Q: How can a binder cover the greasy side chains of a mostly helical surface while accommodating the charged and polar groups among them? The target is a RelE/ParE family toxin from a type II toxin-antitoxin system of Shewanella algae, and the binder is a nanobody.

Target sequence: MNMNYSVVWEDDGVSDRLQHIEHLFENAGEAVAVKANNKVSSATDLLSASPYMGVGWSGKGRRLNIPALKISLFYSVDDEMKEVRISRMLHNSIRL

Starting nanobody: EVQLVESGGGLVQAGGSLRLSCVASGITSDSWFAAWYRQPPGNERDWVATISGGRERYADSVKGRFTVSRDNAKNTLYLQMNSLEPEDTATYYCWDFFRTIWGQGTLVTVSS

A model of the two together, with the target as the first chain:
Amino acid sequence: MNMNYSVVWEDDGVSDRLQHIEHLFENAGEAVAVKANNKVSSATDLLSASPYMGVGWSGKGRRLNIPALKISLFYSVDDEMKEVRISRMLHNSIRL
Amino acid sequence: EVQLVESGGGLVQAGGSLRLSCVASGITSDSWFAAWYRQPPGNERDWVATISGGRERYADSVKGRFTVSRDNAKNTLYLQMNSLEPEDTATYYCWDFFRTIWGQGTLVTVSS
Repeated sequence: MNMNYSVVWEDDGVSDRLQHIEHLFENAGEAVAVKANNKVSSATDLLSASPYMGVGWSGKGRRLNIPALKISLFYSVDDEMKEVRISRMLHNSIRL
Repeated sequence: EVQLVESGGGLVQAGGSLRLSCVASGITSDSWFAAWYRQPPGNERDWVATISGGRERYADSVKGRFTVSRDNAKNTLYLQMNSLEPEDTATYYCWDFFRTIWGQGTLVTVSS
């Protein structure tokens, strides 16, 4: 039985996520920021259980959309280490 | 492994002061985002204070009485609580938004 993969946030992804939460705290308040952060955590929990649920993106990279936030997670899967590595978290209008 | 450890709680008379600390261990980045929450007996956890980018934010119930601060060199978040009231009685928690982890909590009891 396959175990859940670890979720690892790379430095750029850490910065993206912190910027998103800080923006929400400043402009929409604590309740909105917490709710959005919980949706990001729920999305990474899904990736932990199903690493390939996102779509293919540029080479070996993958993308998972979080529609409620209009944000995508960009990640790669390391099957040897059992890791989902989040490289970016960007608003959907910024890419493509 | 990242851990958050709160300390500084205790019993204090109304009008008194306490300073809480939250030490984060296992963080290898300067980028962490933590807040103080509290859980009064029999109630849900409520947000108390956050510091981010040098800007402090407070719940209305604690403005003017509590001050949040952070020492990045020590990976420590502080909460200075002044003019304490019995309604401030709660277990105080540190929360790391990024890693979605809580500390174990530190109990503050304010007696009248």

A: It has to match both shape and chemistry. All structures and binding effects here are computed; none are measured. Numbering runs sequentially along each chain, without an antibody scheme.

At the start, binder F33, W47, T50, R57 and F97 surround target F25, while binder F98 lies against target W9, V14, R17 and L18. Binder Y37, S52 and R55 meet target E30, E22 and E26, respectively. Each round is compared with the baseline, the best design so far.

Q: If we make F97T in CDR3, do we lose predicted affinity?

A: No, predicted affinity is about the same, and the baseline stays. The phenylalanine touches target I21, F25, V34 and N37. Threonine sits by target R17 and L18 instead, keeping the backbone hydrogen bond to N37 and adding one to R17. Binder W95 picks up target I21, so the new contacts may offset the lost ring.

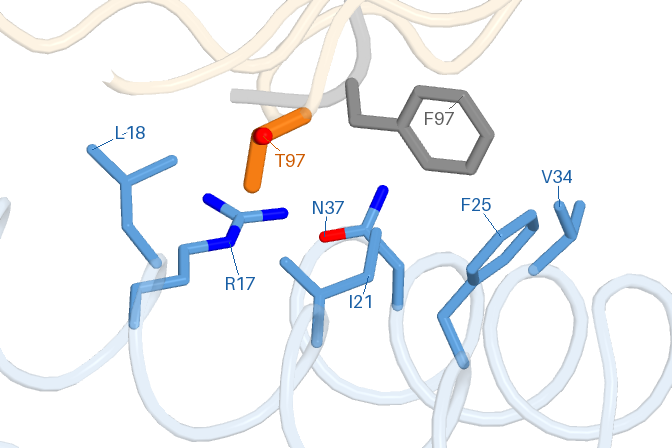
F97T is shown near target R17, L18, I21, F25, V34 and N37, with the old side chain gray, the new one orange and target residues blue. Dashes in these pictures mark polar contacts in a single prediction; a bond that most other predictions lack is treated as absent in the text.

Q: Rate R57F in CDR2: helps, hurts, or neutral?

A: It helps predicted binding and becomes the baseline. Phenylalanine lies against target F25 and E26 as arginine does, but gives up a hydrogen bond to the E26 backbone. A rigid aromatic ring probably covers F25 better than a flexible, charged chain.

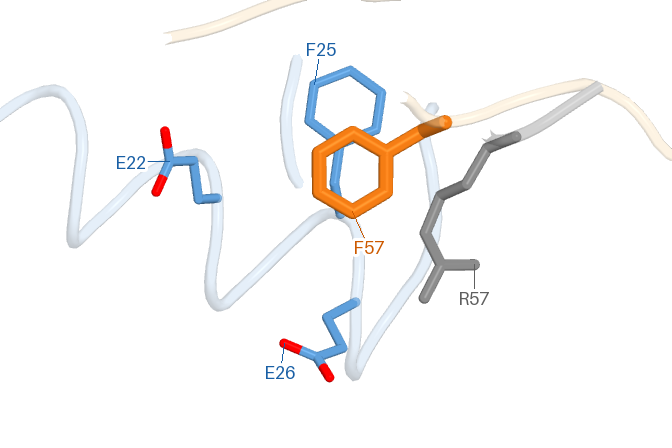
R57F is shown beside target E22, F25 and E26.

Q: Any predicted binding penalty from S52E, G53A, F57D and F98I together?

A: Yes, a large predicted penalty, so the baseline holds. The variant has no reliable pose to inspect. In the baseline, binder S52 and the G53 backbone hydrogen-bond to target E22, F57 covers target F25 and E26, and F98 meets target V14, R17 and L18. New acids near E22 and E26 could be repelled, and two rings are gone, but no single swap can be blamed.

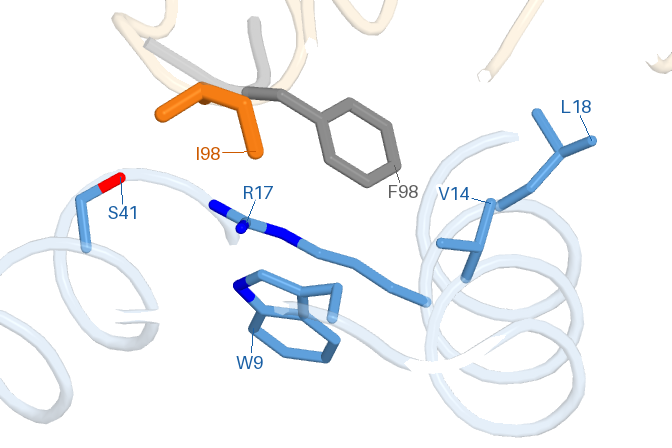
F98I is shown with target W9, V14, R17, L18 and S41.

Q: What is your best estimate of whether T50N with F98Y strengthens, weakens or preserves binding?

A: It weakens it greatly, by this estimate, and neither swap is kept. Binder T50 in CDR2 normally touches target F25, and F98 occupies the patch around target V14 and L18. Both swaps add polarity at largely nonpolar contacts, which may be the cost, though the complex is too uncertain to show it.

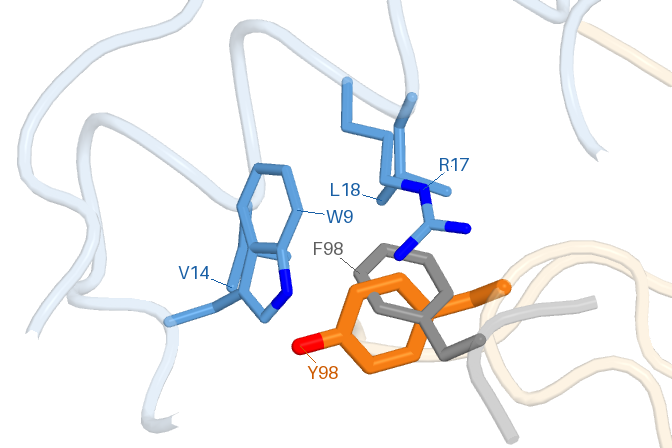
F98Y is shown among target W9, V14, R17 and L18.

Q: True or false: combining R55H, F57H, F97L and T100V strengthens predicted binding.

A: False; predicted binding gets much weaker, and the baseline stands. Histidine is mostly uncharged, so it would poorly replace binder R55 in its salt bridge with target E26. Binder F57 and F97 both lose their phenyl rings beside target F25, while T100 only grazes target N37 and S41 to begin with. With no dependable pose, these effects cannot be separated.

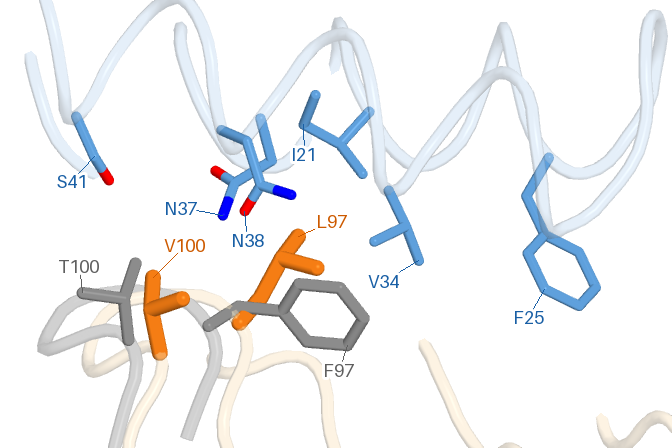
F97L and T100V are shown near target I21, F25, V34, N37, N38 and S41.

Q: Does F97W reduce the binder's predicted affinity?

A: No, it leaves predicted affinity about as is, and is not carried forward from this round. Tryptophan keeps the contacts with target F25, V34 and N37 and reaches A33 too. However, binder F33 loses touch with target F25, so the larger ring may gain ground at a neighbor's expense.

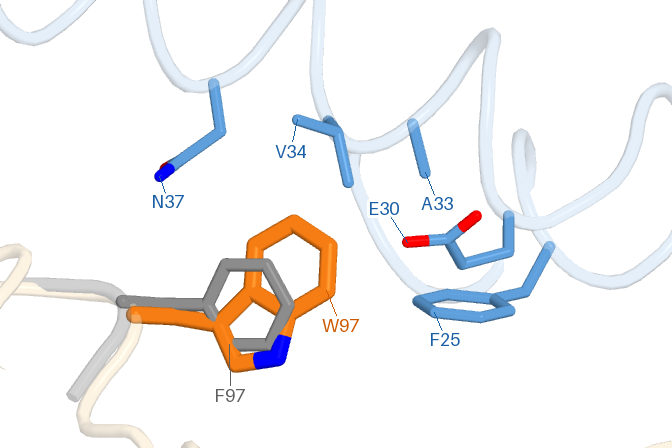
F97W is shown with target F25, E30, A33, V34 and N37.

Q: If we make T50K, does predicted affinity fall?

A: Yes, predicted affinity falls sharply, and T50 stays. The threonine rests against target F25, and the lysine variant finds no convincing placement. This swap comes alone, so the loss belongs to it. A long, charged chain probably cannot fit where a compact one meets that ring.

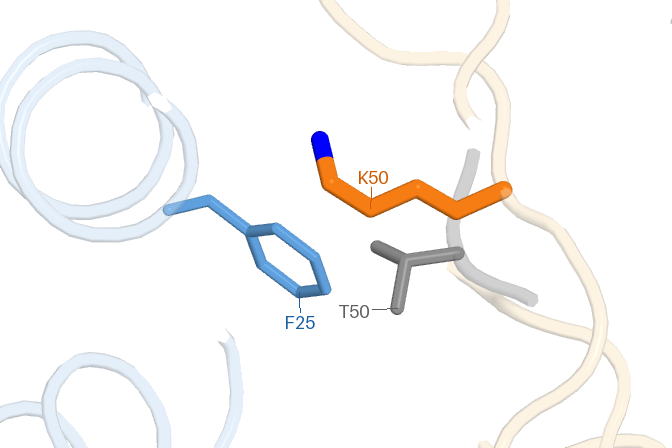
T50K is shown next to target F25.

Q: How would you rate W32Y, S52T, G53R and R99I together?

A: They help predicted binding, and all four enter the baseline. In CDR1, Y32 reaches target V14 and L18, where tryptophan has no lasting contact. Binder T52 keeps the hydrogen bond to target E22 and also touches L18. Binder R53 trades glycine's backbone bond to E22 for a salt bridge with target D11, a hydrogen bond to S15 and contact with L18. Position 99 has no consistent partner either way, and binder F97 slips off target F25. Better coverage of L18 is a plausible reason, but no swap is isolated.

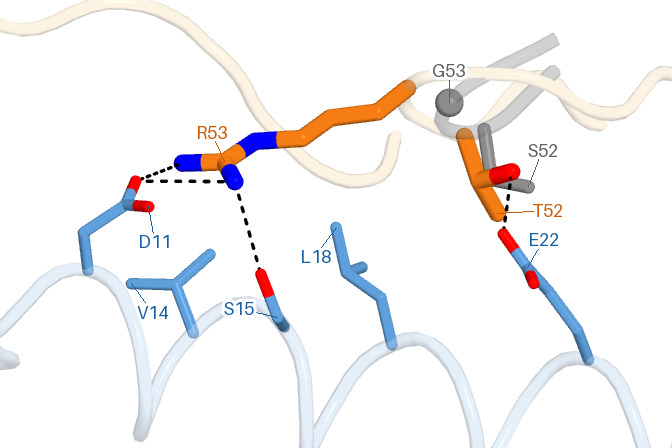
G53R and S52T are shown with target D11, V14, S15, L18 and E22.

Q: Is there a predicted penalty from F33S, T52I, R53Y and F98R?

A: Yes, a predicted penalty, so the baseline is unchanged. Binder F33 touches target L18, I21, F25 and N37, whereas serine keeps only L18. Binder I52 loses the hydrogen bond to target E22, Y53 loses the polar links to D11 and S15, and R98 merely brushes V7, W9 and V14 instead of lying against R17 and L18. The pose also shifts, breaking binder Y37's bond to target E30 and bringing binder D60 near that like charge. Any of these could contribute.

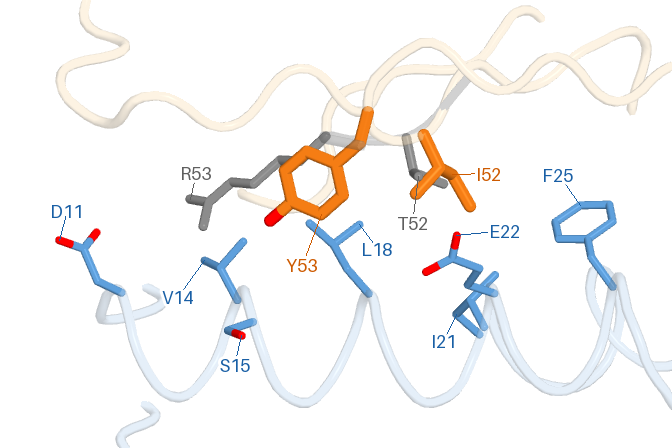
R53Y and T52I are shown near target D11, V14, S15, L18, I21, E22 and F25.

Q: Would you estimate that F33A with F97W strengthens, weakens or preserves binding?

A: It strengthens it greatly, by this estimate, and the pair joins the baseline. Binder A33 only skims target L18, giving up the phenylalanine's broad contact. Where F97 touches just target V34 and N37, W97 spans I21, F25, A33, V34 and N37, with backbone hydrogen bonds to R17 and N37.

F97W alone is neutral on an earlier baseline, so shrinking position 33 probably makes room for the tryptophan, though F33A is never tried alone. Binder R53 loses its links to target D11 and S15, suggesting they are dispensable.

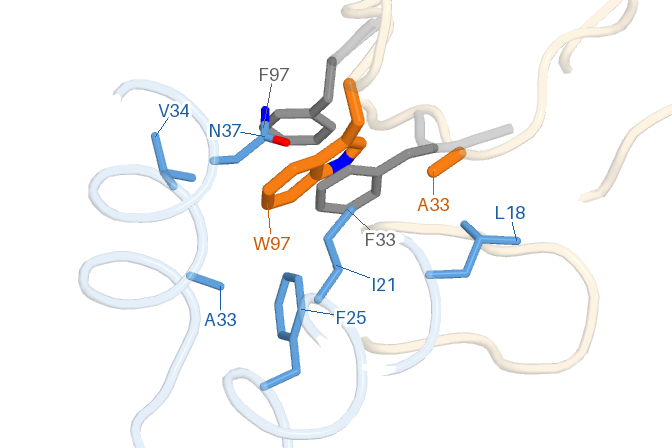
F97W and F33A are shown with target L18, I21, F25, A33, V34 and N37.

Q: True or false: G54R with T100N improves predicted binding.

A: False; predicted binding is essentially unchanged, and neither is adopted. Binder G54 hardly reaches target E22, while arginine forms a salt bridge with it. Binder N100 loses threonine's faint contact with target N37 and S41. An exposed salt bridge may gain little because water already satisfies both charges.

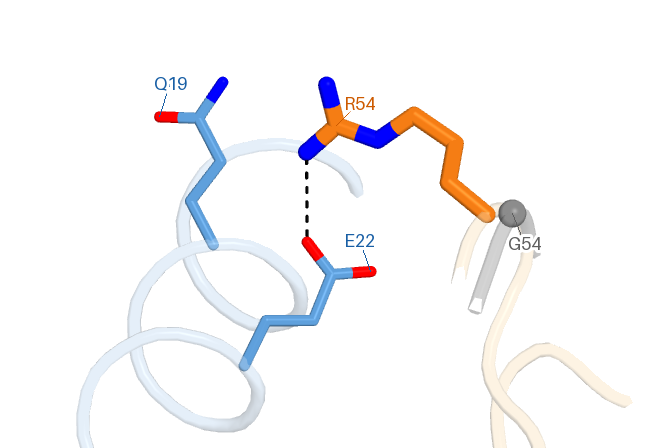
G54R is shown beside target Q19 and E22.

Q: Do Y32S, T52L, F57Y and F98I together reduce predicted affinity?

A: Yes, they reduce predicted affinity greatly, and the baseline remains. Binder S32 loses tyrosine's contact with target V14 and L18. Binder I98 keeps target R17 and L18 but no longer reaches W9 or V14. Binder L52 cannot hydrogen-bond to target E22, although Y57 gains a bond to E26. Uncovering the V14 patch may outweigh that polar gain.

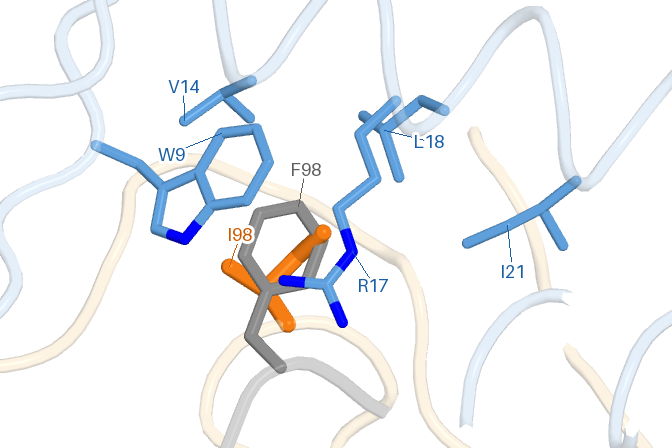
F98I is shown with target W9, V14, R17, L18 and I21.

Q: If we make E56T in CDR2, do we lose predicted affinity?

A: No, predicted affinity is kept, with no gain to change the baseline. Neither side chain makes lasting contact with the target, which probably explains the indifference.

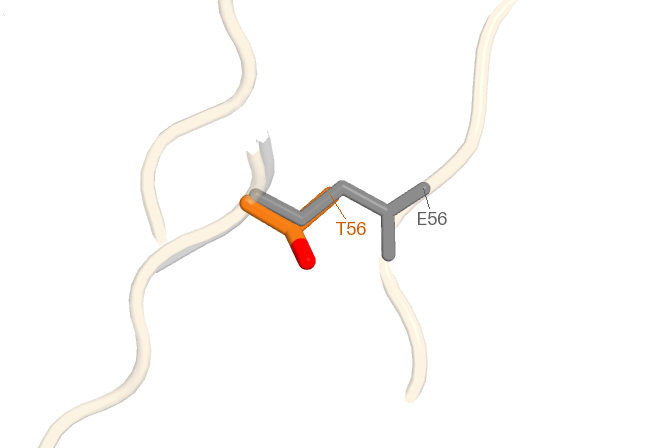
E56T is shown with no target residue close enough to draw.

Q: Rate Y32R, T52S, R53P and F98Y: helps, hurts, or neutral?

A: The set badly hurts predicted binding and is dropped. Binder R32 loses hold of target V14 and L18. Binder S52 keeps the bond to target E22 but leaves L18, which P53 still touches. Binder Y98 adds hydrogen bonds to the backbone of target V14 and L18 but loses W9. Thinner nonpolar coverage is again a likely cause, though proline could also strain CDR2.

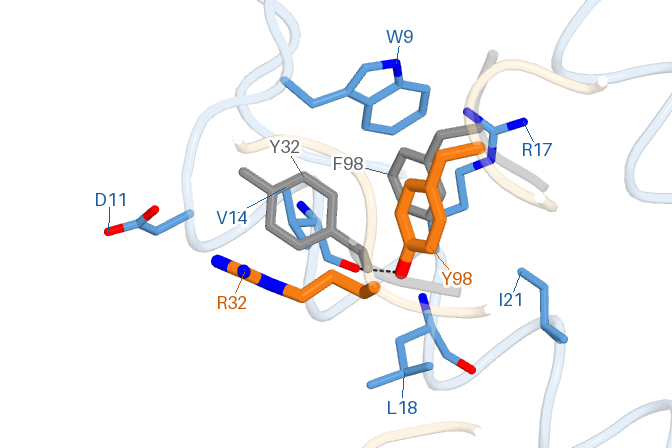
F98Y and Y32R are shown near target W9, D11, V14, R17, L18 and I21.

Q: Any predicted penalty from T100N alone?

A: None is predicted, and no bonus either, so T100 stays. Light contact with target N37 and S41 becomes equally light contact with N38 and S41, and binder W95 picks up target V34. This CDR3 position seems peripheral.

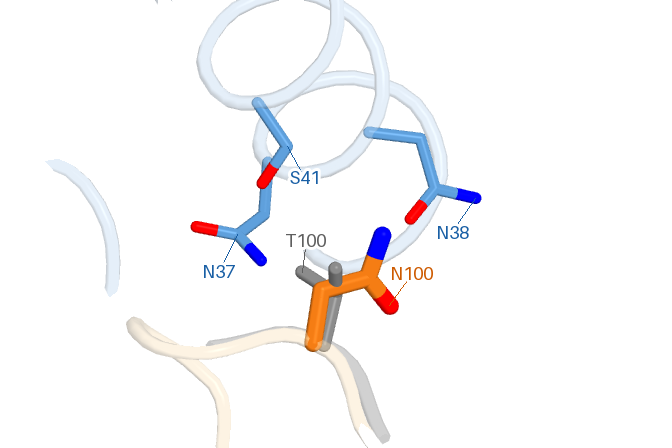
T100N is shown near target N37, N38 and S41.

Q: What is your estimate for binding with Y32Q, A33R, R53K and R55E?

A: Much weaker, by this estimate, so the baseline stays. No trustworthy pose emerges, leaving only inference. Binder Q32 removes the ring that covers target V14 and L18, R33 may crowd binder W97, and E55 puts an acid where arginine pairs with target E26. R53K, beside target L18, is chemically the mildest swap.

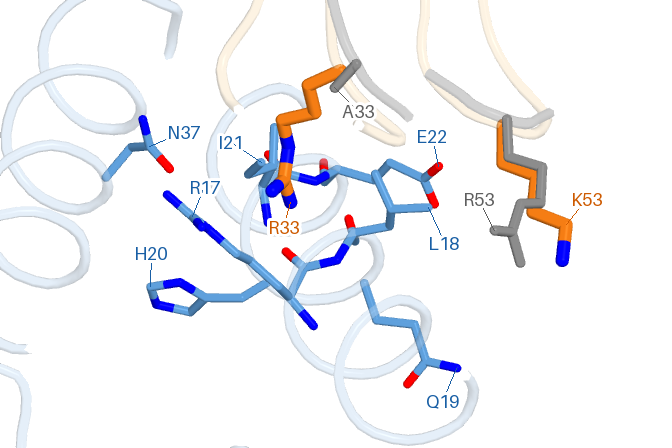
A33R and R53K are laid onto the earlier design's pose, with target R17, L18, Q19, H20, I21, E22 and N37.

Q: Which design is best overall?

A: The one carrying W32Y, F33A, S52T, G53R, R57F, F97W and R99I. It is predicted to bind far better than the start, with a confidently modelled interface.

Final nanobody: EVQLVESGGGLVQAGGSLRLSCVASGITSDSYAAAWYRQPPGNERDWVATITRGREFYADSVKGRFTVSRDNAKNTLYLQMNSLEPEDTATYYCWDWFITIWGQGTLVTVSS

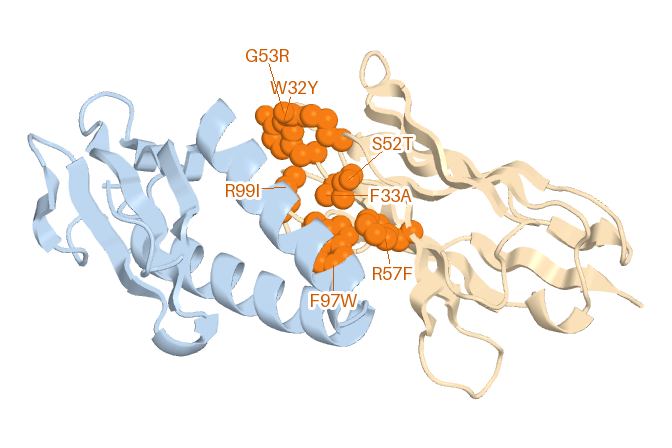
The whole final complex shows the target in pale blue and the binder in pale orange, with side chains that differ from the start as orange spheres.

Q: What does this target want from a binder?

A: The predictions favor aromatic cover for two patches. Around target I21, F25 and V34, they favor binder W97 paired with a small residue at 33, alongside F57, framework W47 and compact T50. Around target W9, V14 and L18, they favor binder F98 and Y32, with T52 and R53 also touching L18. Every variant replacing F98 or Y32 fares worse, though always with other swaps present.

Along the acidic edge, the favored design has binder T52 hydrogen-bonding to target E22, R55 pairing with E26 and Y37 bonding to E30. Binder positions 54, 56 and 100 offer little in the swaps tried. The predictions argue against lysine at 50 and, less directly, against acids facing the target's glutamates, bulk at 33 beside W97, and trading aromatic coverage for extra polar contacts.